# Mutating a nanobody against a Spirosoma nucleotidyltransferase-like protein

Our starting design was a nanobody lying across helices, strands and loops of a nucleotidyltransferase-like protein from Spirosoma.

The target: MTDEQFLSEVKRTVLAIDPQAEIWLFGSRARGDSRPDSDWDFLIFTQNDLSGGKRWLFSDEFAELGIETGQAISSIVYPKQSRSKYAVTELYQNVVAEGRQL

The starting nanobody: QVQLVESGGGLVQAGGSLRLSCAASGRSIRFYVMGWFRQAPGKEREFVAVVFRSSRNTDYAHSVKGRFTISRDNAKNTVYLQMNSLKPEDTAVYYCAVVLVMTETGEGNYWGQGTQVTVSS

A model of the two together, with the target as the first chain:
């Protein structure tokens, strides 16, 4: 499985949950300085309800995809409606500076 | 579902050290971003540290950077927070979390019941 095939599977997985989600790859995989065993780090912005058990949907799907592909996948979900509230975090600033939108 | 149980809190003098542990059950933490938050009396819960699936990918609040170290042991399903050079302002209840949503207060995350850390001057 090529990197582009993998990213297409990630995109398809996320968009099946929320067709309007924004998906950002960041970290070494986005910078282009990754090693073969480097994590795939994603931030997901969604308008979907994240209350109760629904907040697990993206991470649970990524856990399954990671098992199927043998890839180390990490994700964090951001509510789109609260984007400015997250702008102060170092993580968010790194995604803006070096991330790639899928 | 996941259950998170924090331990290792206690009373310590300023300049001292503590190591917090977070034992997880019900889910393997190897698939998730894990973190620590804390809440002092009368204040909002605040971010302390996060460790991504790989232990090489971490981040910290400015107030604890250089003093605290987050780590994980996926085989033991456990997350740690090594706290050095403790100050009275570090006094809080410390919560382990599965980090699903990154906010300053951690709203939307899943966490345990907390462990009290008290730093005396």
């Amino acid at each position: 499985m090529t990197d582009e095939q993998f990213l297409s599977e990630v995109k398809r997985t996320v968009l099946a949950i929320d067709p309007q989600a924004e998906i950002w790859l960041f970290g070494s995989r986005a910078r282009g300085d990754s090693r073969p065993d480097s994590d795939w780090d994603f931030l997901i912005f969604t308008q979907n309800d994240l209350s109760g058990g629904k907040r697990w949907l993206f991470s649970d799907e990524f856990a399954e995809l990671g098992i199927e592909t043998g890839q180390a996948i990490s994700s964090i979900v951001y509510p789109k409606q609260s984007r400015s509230k997250y702008a102060v975090t170092e993580l968010y600033q790194n995604v803006v500076a070096e991330g790639r939108q899928l | 579902q996941v259950q998170l149980v924090e331990s290792g809190g206690g009373l310590v003098q300023a300049g001292g050290s503590l190591r917090l542990s977070c034992a997880a059950s019900g889910r393997s933490i190897r698939f998730y971003v894990m973190g620590w938050f804390r809440q002092a009396p009368g204040k909002e819960r605040e971010f302390v540290a996060v460790v991504f699936r790989s232990s090489r990918n971490t981040d910290y609040a400015h107030s604890v950077k250089g003093r605290f170290t987050i780590s994980r042991d996926n085989a033991k399903n456990t997350v740690y927070l090594q706290m050095n050079s403790l100050k009275p302002e570090d006094t809080a209840v410390y919560y382990c979390a599965v980090v699903l949503v990154m906010t300053e207060t951690g709203e939307g995350n899943y966490w345990g019941q907390g462990t009290q850390v008290t730093v005396s001057s």

Numbering runs sequentially along each chain, without an antibody scheme. Every structure and outcome here was computed, and none measured.

The binder's V2, R27, Y32, V98, L100 and Y110 surrounded the target's helical W56, with R27 also forming a salt bridge to target D60. CDR3 ran alongside the target's I76–P79 strand, while CDR2 met target D39, D41 and S74. Each variant was built on and compared with the best design so far, the incumbent.

## V101->G/G108->D

With V101->G/G108->D, predicted affinity fell sharply. V101 had rested against target P79, and G108 had grazed target R55. The variant could not be placed reliably, leaving lost packing and a badly placed charge both under suspicion.

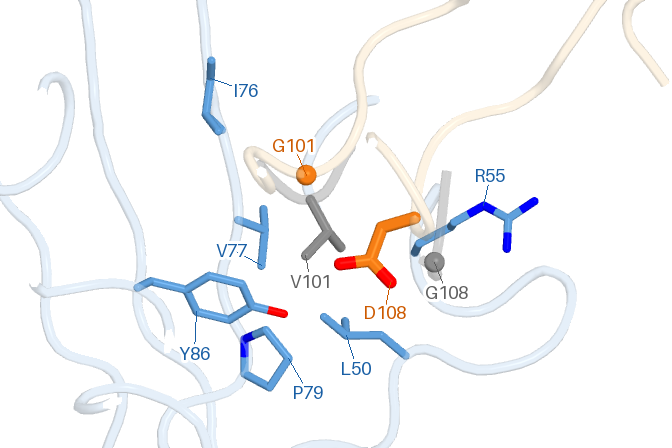
V101->G/G108->D near target R55 and P79, with old side chains gray, new ones orange and target residues blue. In every panel, a dashed line is a polar contact in that particular model; the discussion ignores those that don't recur across predictions.

## R27->Y/M102->L

Next came R27->Y/M102->L, and modelled affinity worsened greatly. Tyrosine could not reproduce R27's salt bridge to target D60, and M102 had touched target I76, Y78 and L91. With no dependable pose, neither mutation could be singled out.

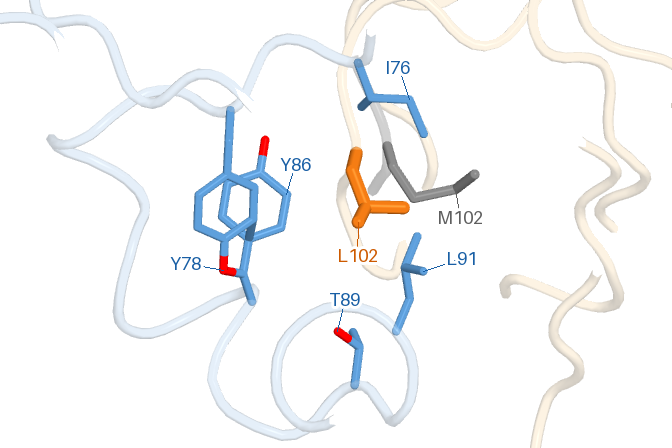
M102->L beside target I76, Y78 and L91.

## V33->Y/R53->Y

The complex bearing V33->Y/R53->Y was predicted to be looser than the incumbent's. V33 had touched target I76, and R53 had hydrogen-bonded to target I73 and S74. The new rings may have crowded that strand, but the pose was too uncertain to tell.

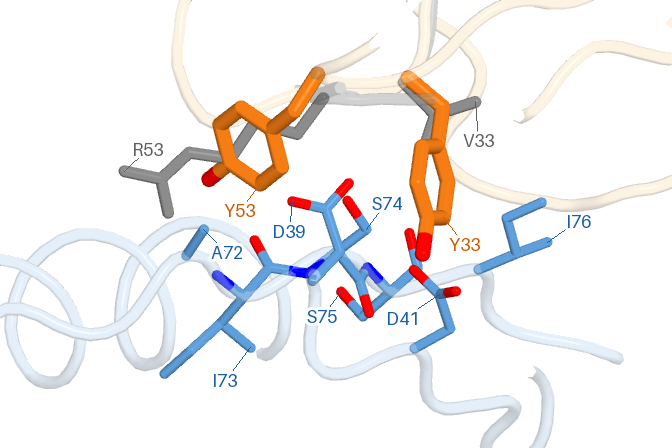
V33->Y/R53->Y laid onto the earlier design's pose, near target A72–I76.

## R53->T/L100->Q

In the R53->T/L100->Q variant, computed binding was about as strong as before. T53 kept the hydrogen bonds to target I73 and S74 and added one to D39. Q100 preserved leucine's contacts and bonded to target S59. The extra polar contacts brought no net gain, and the incumbent stayed.

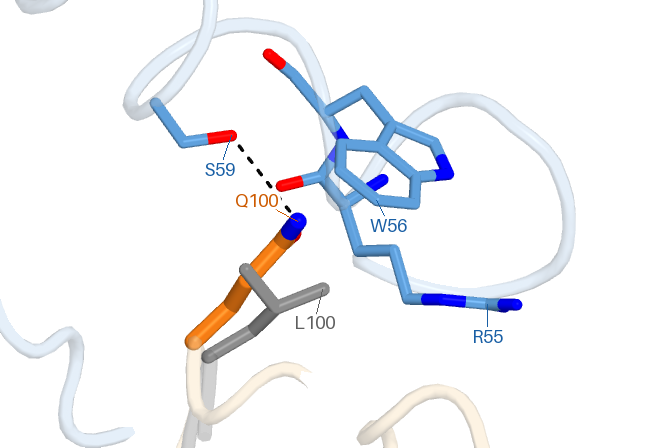
L100->Q beside target R55, W56 and S59.

## T103->G/Y110->V

Taken together, T103->G/Y110->V gave far tighter predicted binding and made the new incumbent. G103 gave up threonine's contact with target Y86, V110 still touched target W56, and binder N57 gained a hydrogen bond to target D39. Smaller residues perhaps let CDR3 settle better, though the contacts hardly explained so large a gain.

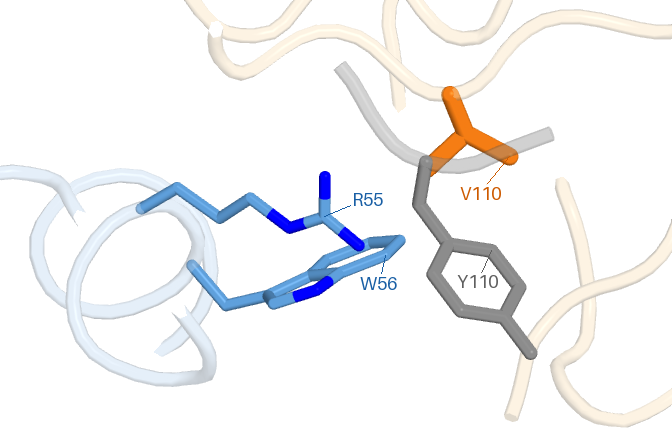
Y110->V beside target R55 and W56.

## S54->N/D59->Y

The S54->N/D59->Y variant was expected to bind far less avidly. N54 retained the backbone bond to target D39, while Y59 traded a hydrogen bond with target N94 for one with E98 and contact with F26, L91 and N94. Binder N57 lost its bond to target D39, suggesting that CDR2 had been disturbed.

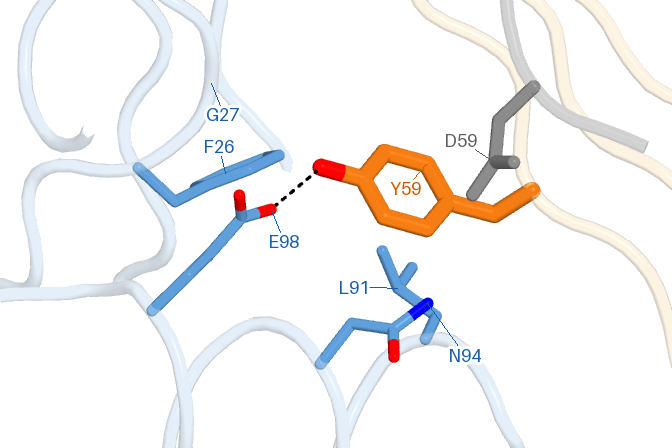
D59->Y among target F26, L91, N94 and E98.

## V98->L

Where V98->L was made, predicted affinity dropped steeply. This CDR3 residue still touched target W56, but binder V2 lost that tryptophan, and binder F31 left target A63 and I67. The longer side chain probably wedged its neighbors off the helix.

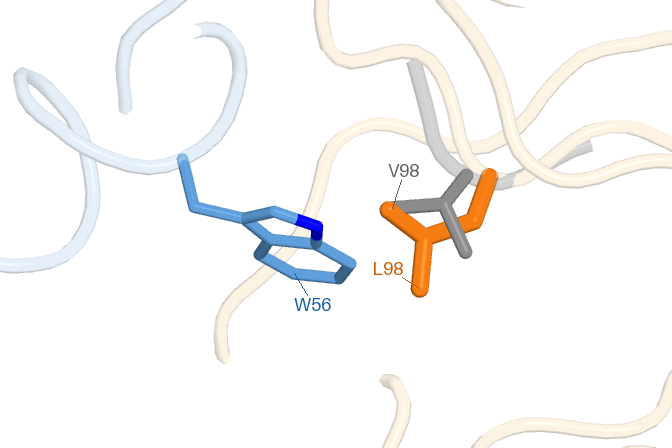
V98->L beside target W56.

## N57->E

Then came N57->E, with much worse modelled affinity. In CDR2, asparagine had hydrogen-bonded to target D39 and D41. Glutamate lost those bonds and put a negative charge beside D41, so repulsion likely compounded the loss.

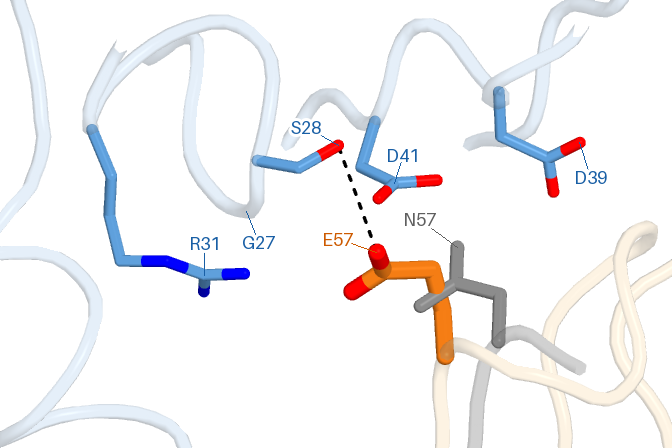
N57->E near target D39 and D41.

## V33->A/V101->I

The V33->A/V101->I complex was predicted to be far looser. A33 still reached target I76, and I101 still touched target L50 and P79. Elsewhere, binder F31 lost target I67, and hydrogen bonds to target D39 and R55 disappeared, hinting at a shifted fit that neither mutation could be blamed for alone.

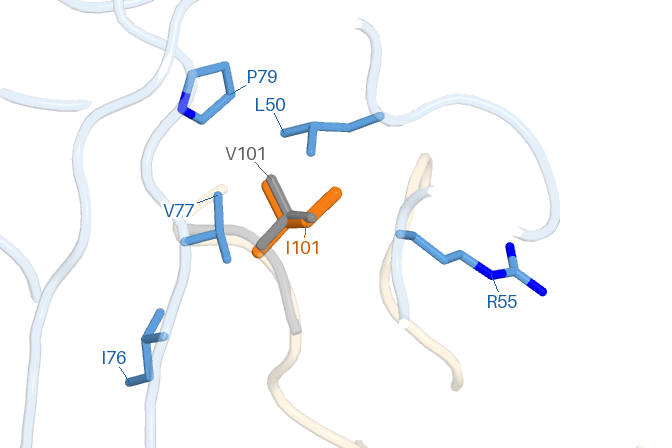
V101->I beside target L50 and P79.

## L100->Y/G108->L

In the L100->Y/G108->L variant, computed binding was much weaker. L100 had lain against target R55 and W56, with G108 at the edge of the same arginine. Added bulk may have overfilled this corner, but no trustworthy pose emerged.

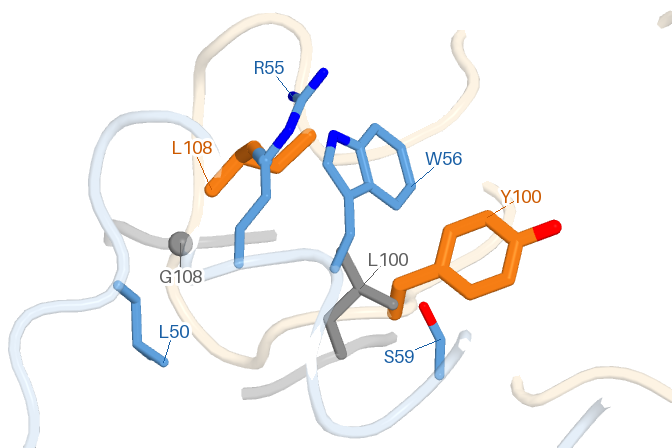
L100->Y/G108->L near target R55, W56 and S59.

## R53->S

Taken alone, R53->S was predicted to bind far less tightly. Arginine had leaned on target D39, A72 and S74, whereas serine held only a hydrogen bond to D39. Threonine had been tolerated in an earlier pair while still engaging the target's strand, so that foothold may have mattered more than charge.

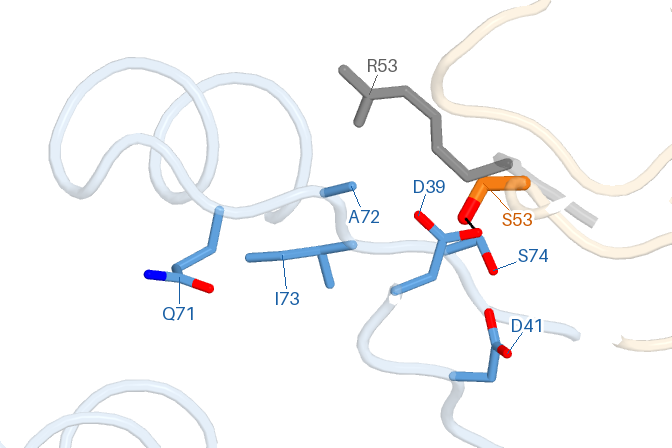
R53->S near target D39, A72 and S74.

## Y32->Q/V110->Q

The Y32->Q/V110->Q variant was expected to bind much less avidly. Q32 still touched target W56 but lost tyrosine's contact with S59 and hydrogen bond to D60. Q110 left target W56 and bonded to R55. Flexible amides were plausibly poor cover for a broad aromatic ring.

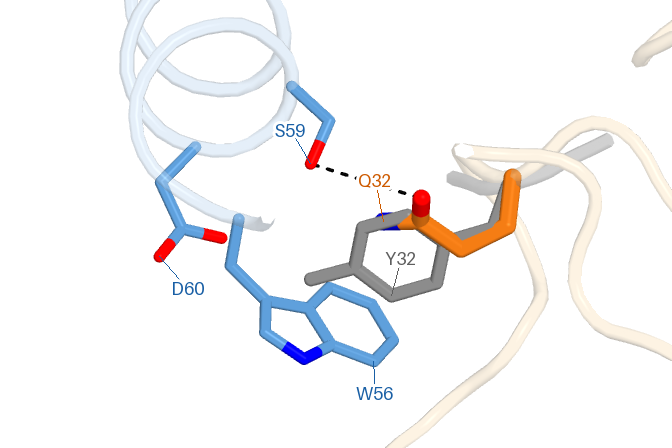
Y32->Q beside target W56, S59 and D60.

## R56->W/D59->Y

With R56->W/D59->Y, predicted affinity declined. The binder's new tryptophan touched target S38 and removed a like-charge pairing with target R35. Y59 again met target F26, L91 and N94 without aspartate's hydrogen bond. Both variants carrying Y59 had fared worse, casting suspicion on it without isolating it.

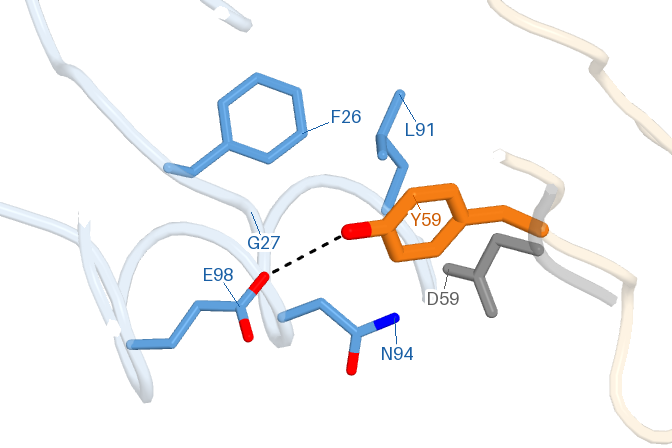
D59->Y near target F26, L91 and N94.

## F52->Y/M102->L

Next was F52->Y/M102->L, which improved modelled affinity and became the incumbent. Y52 kept target F26 and S74 but let go of I76. L102 retained methionine's contacts and added target L43, L91 and Y92, suggesting that a branched side chain suited this hydrophobic pocket. Its earlier setback may therefore have come from R27->Y, although the backgrounds differed.

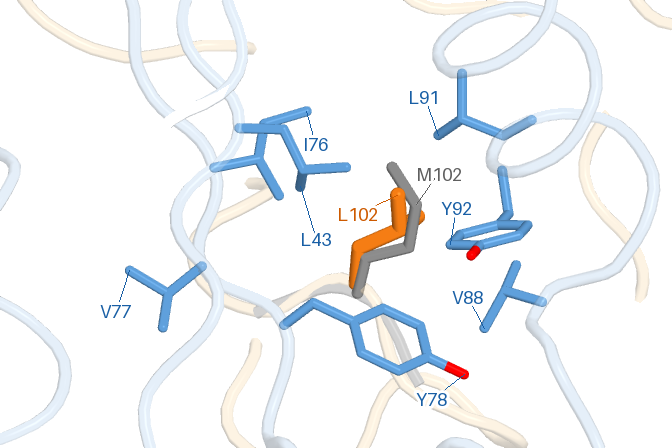
M102->L among target L43, I76, Y78, L91 and Y92.

## S54->K/G103->Y

The S54->K/G103->Y complex was predicted to be about as tight as the incumbent's, which stayed. K54 kept the backbone bond to target D39, and Y103 engaged target L50, P79 and Y86. Binder L102, however, lost target L91 and Y92, so gains and losses may have cancelled.

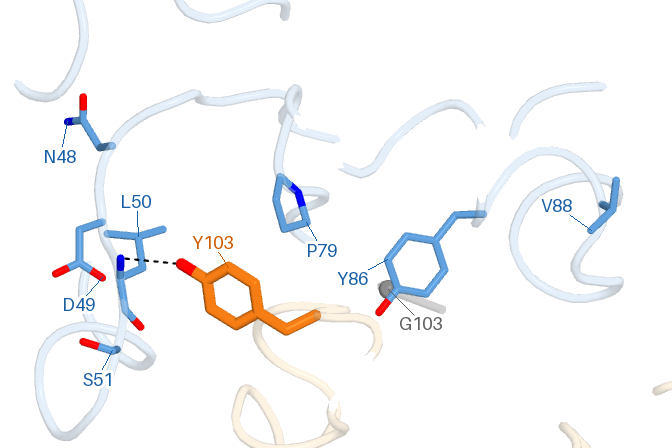
G103->Y near target L50, P79 and Y86.

## Y52->L

In the Y52->L variant, computed binding was far weaker, and the pose was unresolved. Both phenylalanine and tyrosine at this CDR2 position had rested against target F26 and S74, so the site probably called for a flat ring.

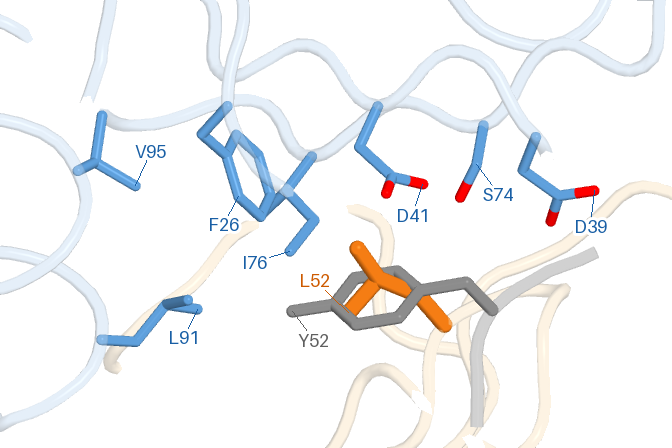
Y52->L near target F26, S74 and I76.

## L102->W

On its own, L102->W was predicted to bind less tightly. Tryptophan kept target I76, V77, Y78 and L91 but missed L43 and Y92, and binder F47 and V50 lost target L91. The large ring seemed to fit the pocket less well and prop nearby surfaces apart.

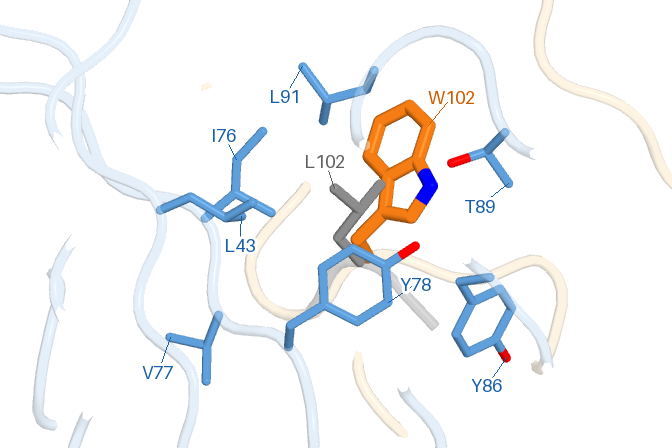
L102->W among target L43, I76, Y78 and L91.

## E104->R

The E104->R variant was expected to bind more avidly and became the incumbent. This CDR3 residue exchanged contact with target Y86 for contact with A87. No salt bridge appeared, so the contacts left the benefit unexplained.

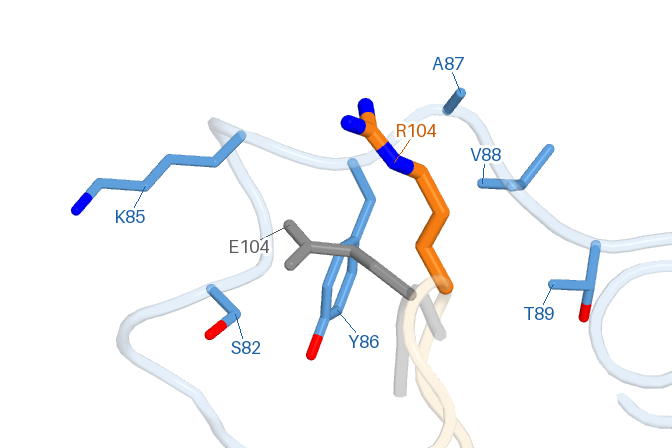
E104->R beside target Y86 and A87.

## What the predictions favored

The best design carried F52->Y/M102->L/T103->G/E104->R/Y110->V. It had a confidently modelled interface and was predicted to bind far better than the start.

Its sequence: QVQLVESGGGLVQAGGSLRLSCAASGRSIRFYVMGWFRQAPGKEREFVAVVYRSSRNTDYAHSVKGRFTISRDNAKNTVYLQMNSLKPEDTAVYYCAVVLVLGRTGEGNVWGQGTQVTVSS

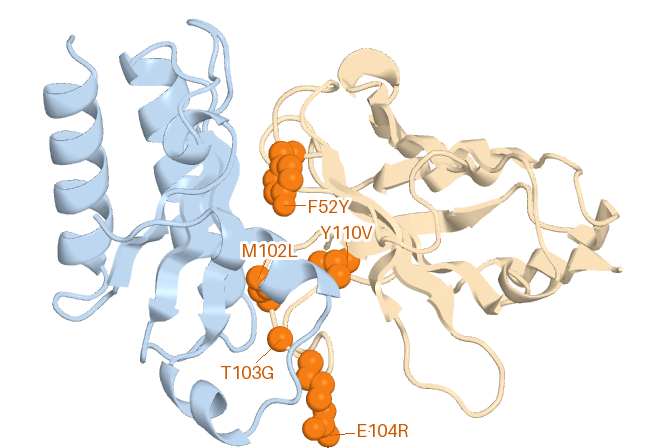
The whole final complex, with the target pale blue, the binder pale orange and side chains that differ from the start as orange spheres.

Around target W56, the predictions favored a snug collar of binder residues: valine at 98 and, on the evidence of paired mutations, valine at 110, with Y32 and R27 reaching target D60. Along the target's strand, binder residues 100 and 102 bonded backbone to backbone with target V77, and leucine at 102 suited the adjoining hydrophobic pocket better than tryptophan.

In CDR2, they favored an aromatic ring at 52 against target F26, a residue at 53 that held the target's A72–S74 stretch, and a neutral hydrogen-bond donor at 57 for target D39 and D41. At binder position 104, arginine beat glutamate.

They argued against negative charge facing those target aspartates, extra bulk at binder position 98, serine at 53 and, less certainly, tyrosine at 59 or replacing G108. Above all, this target seemed to want new contacts only when the existing ones stayed seated.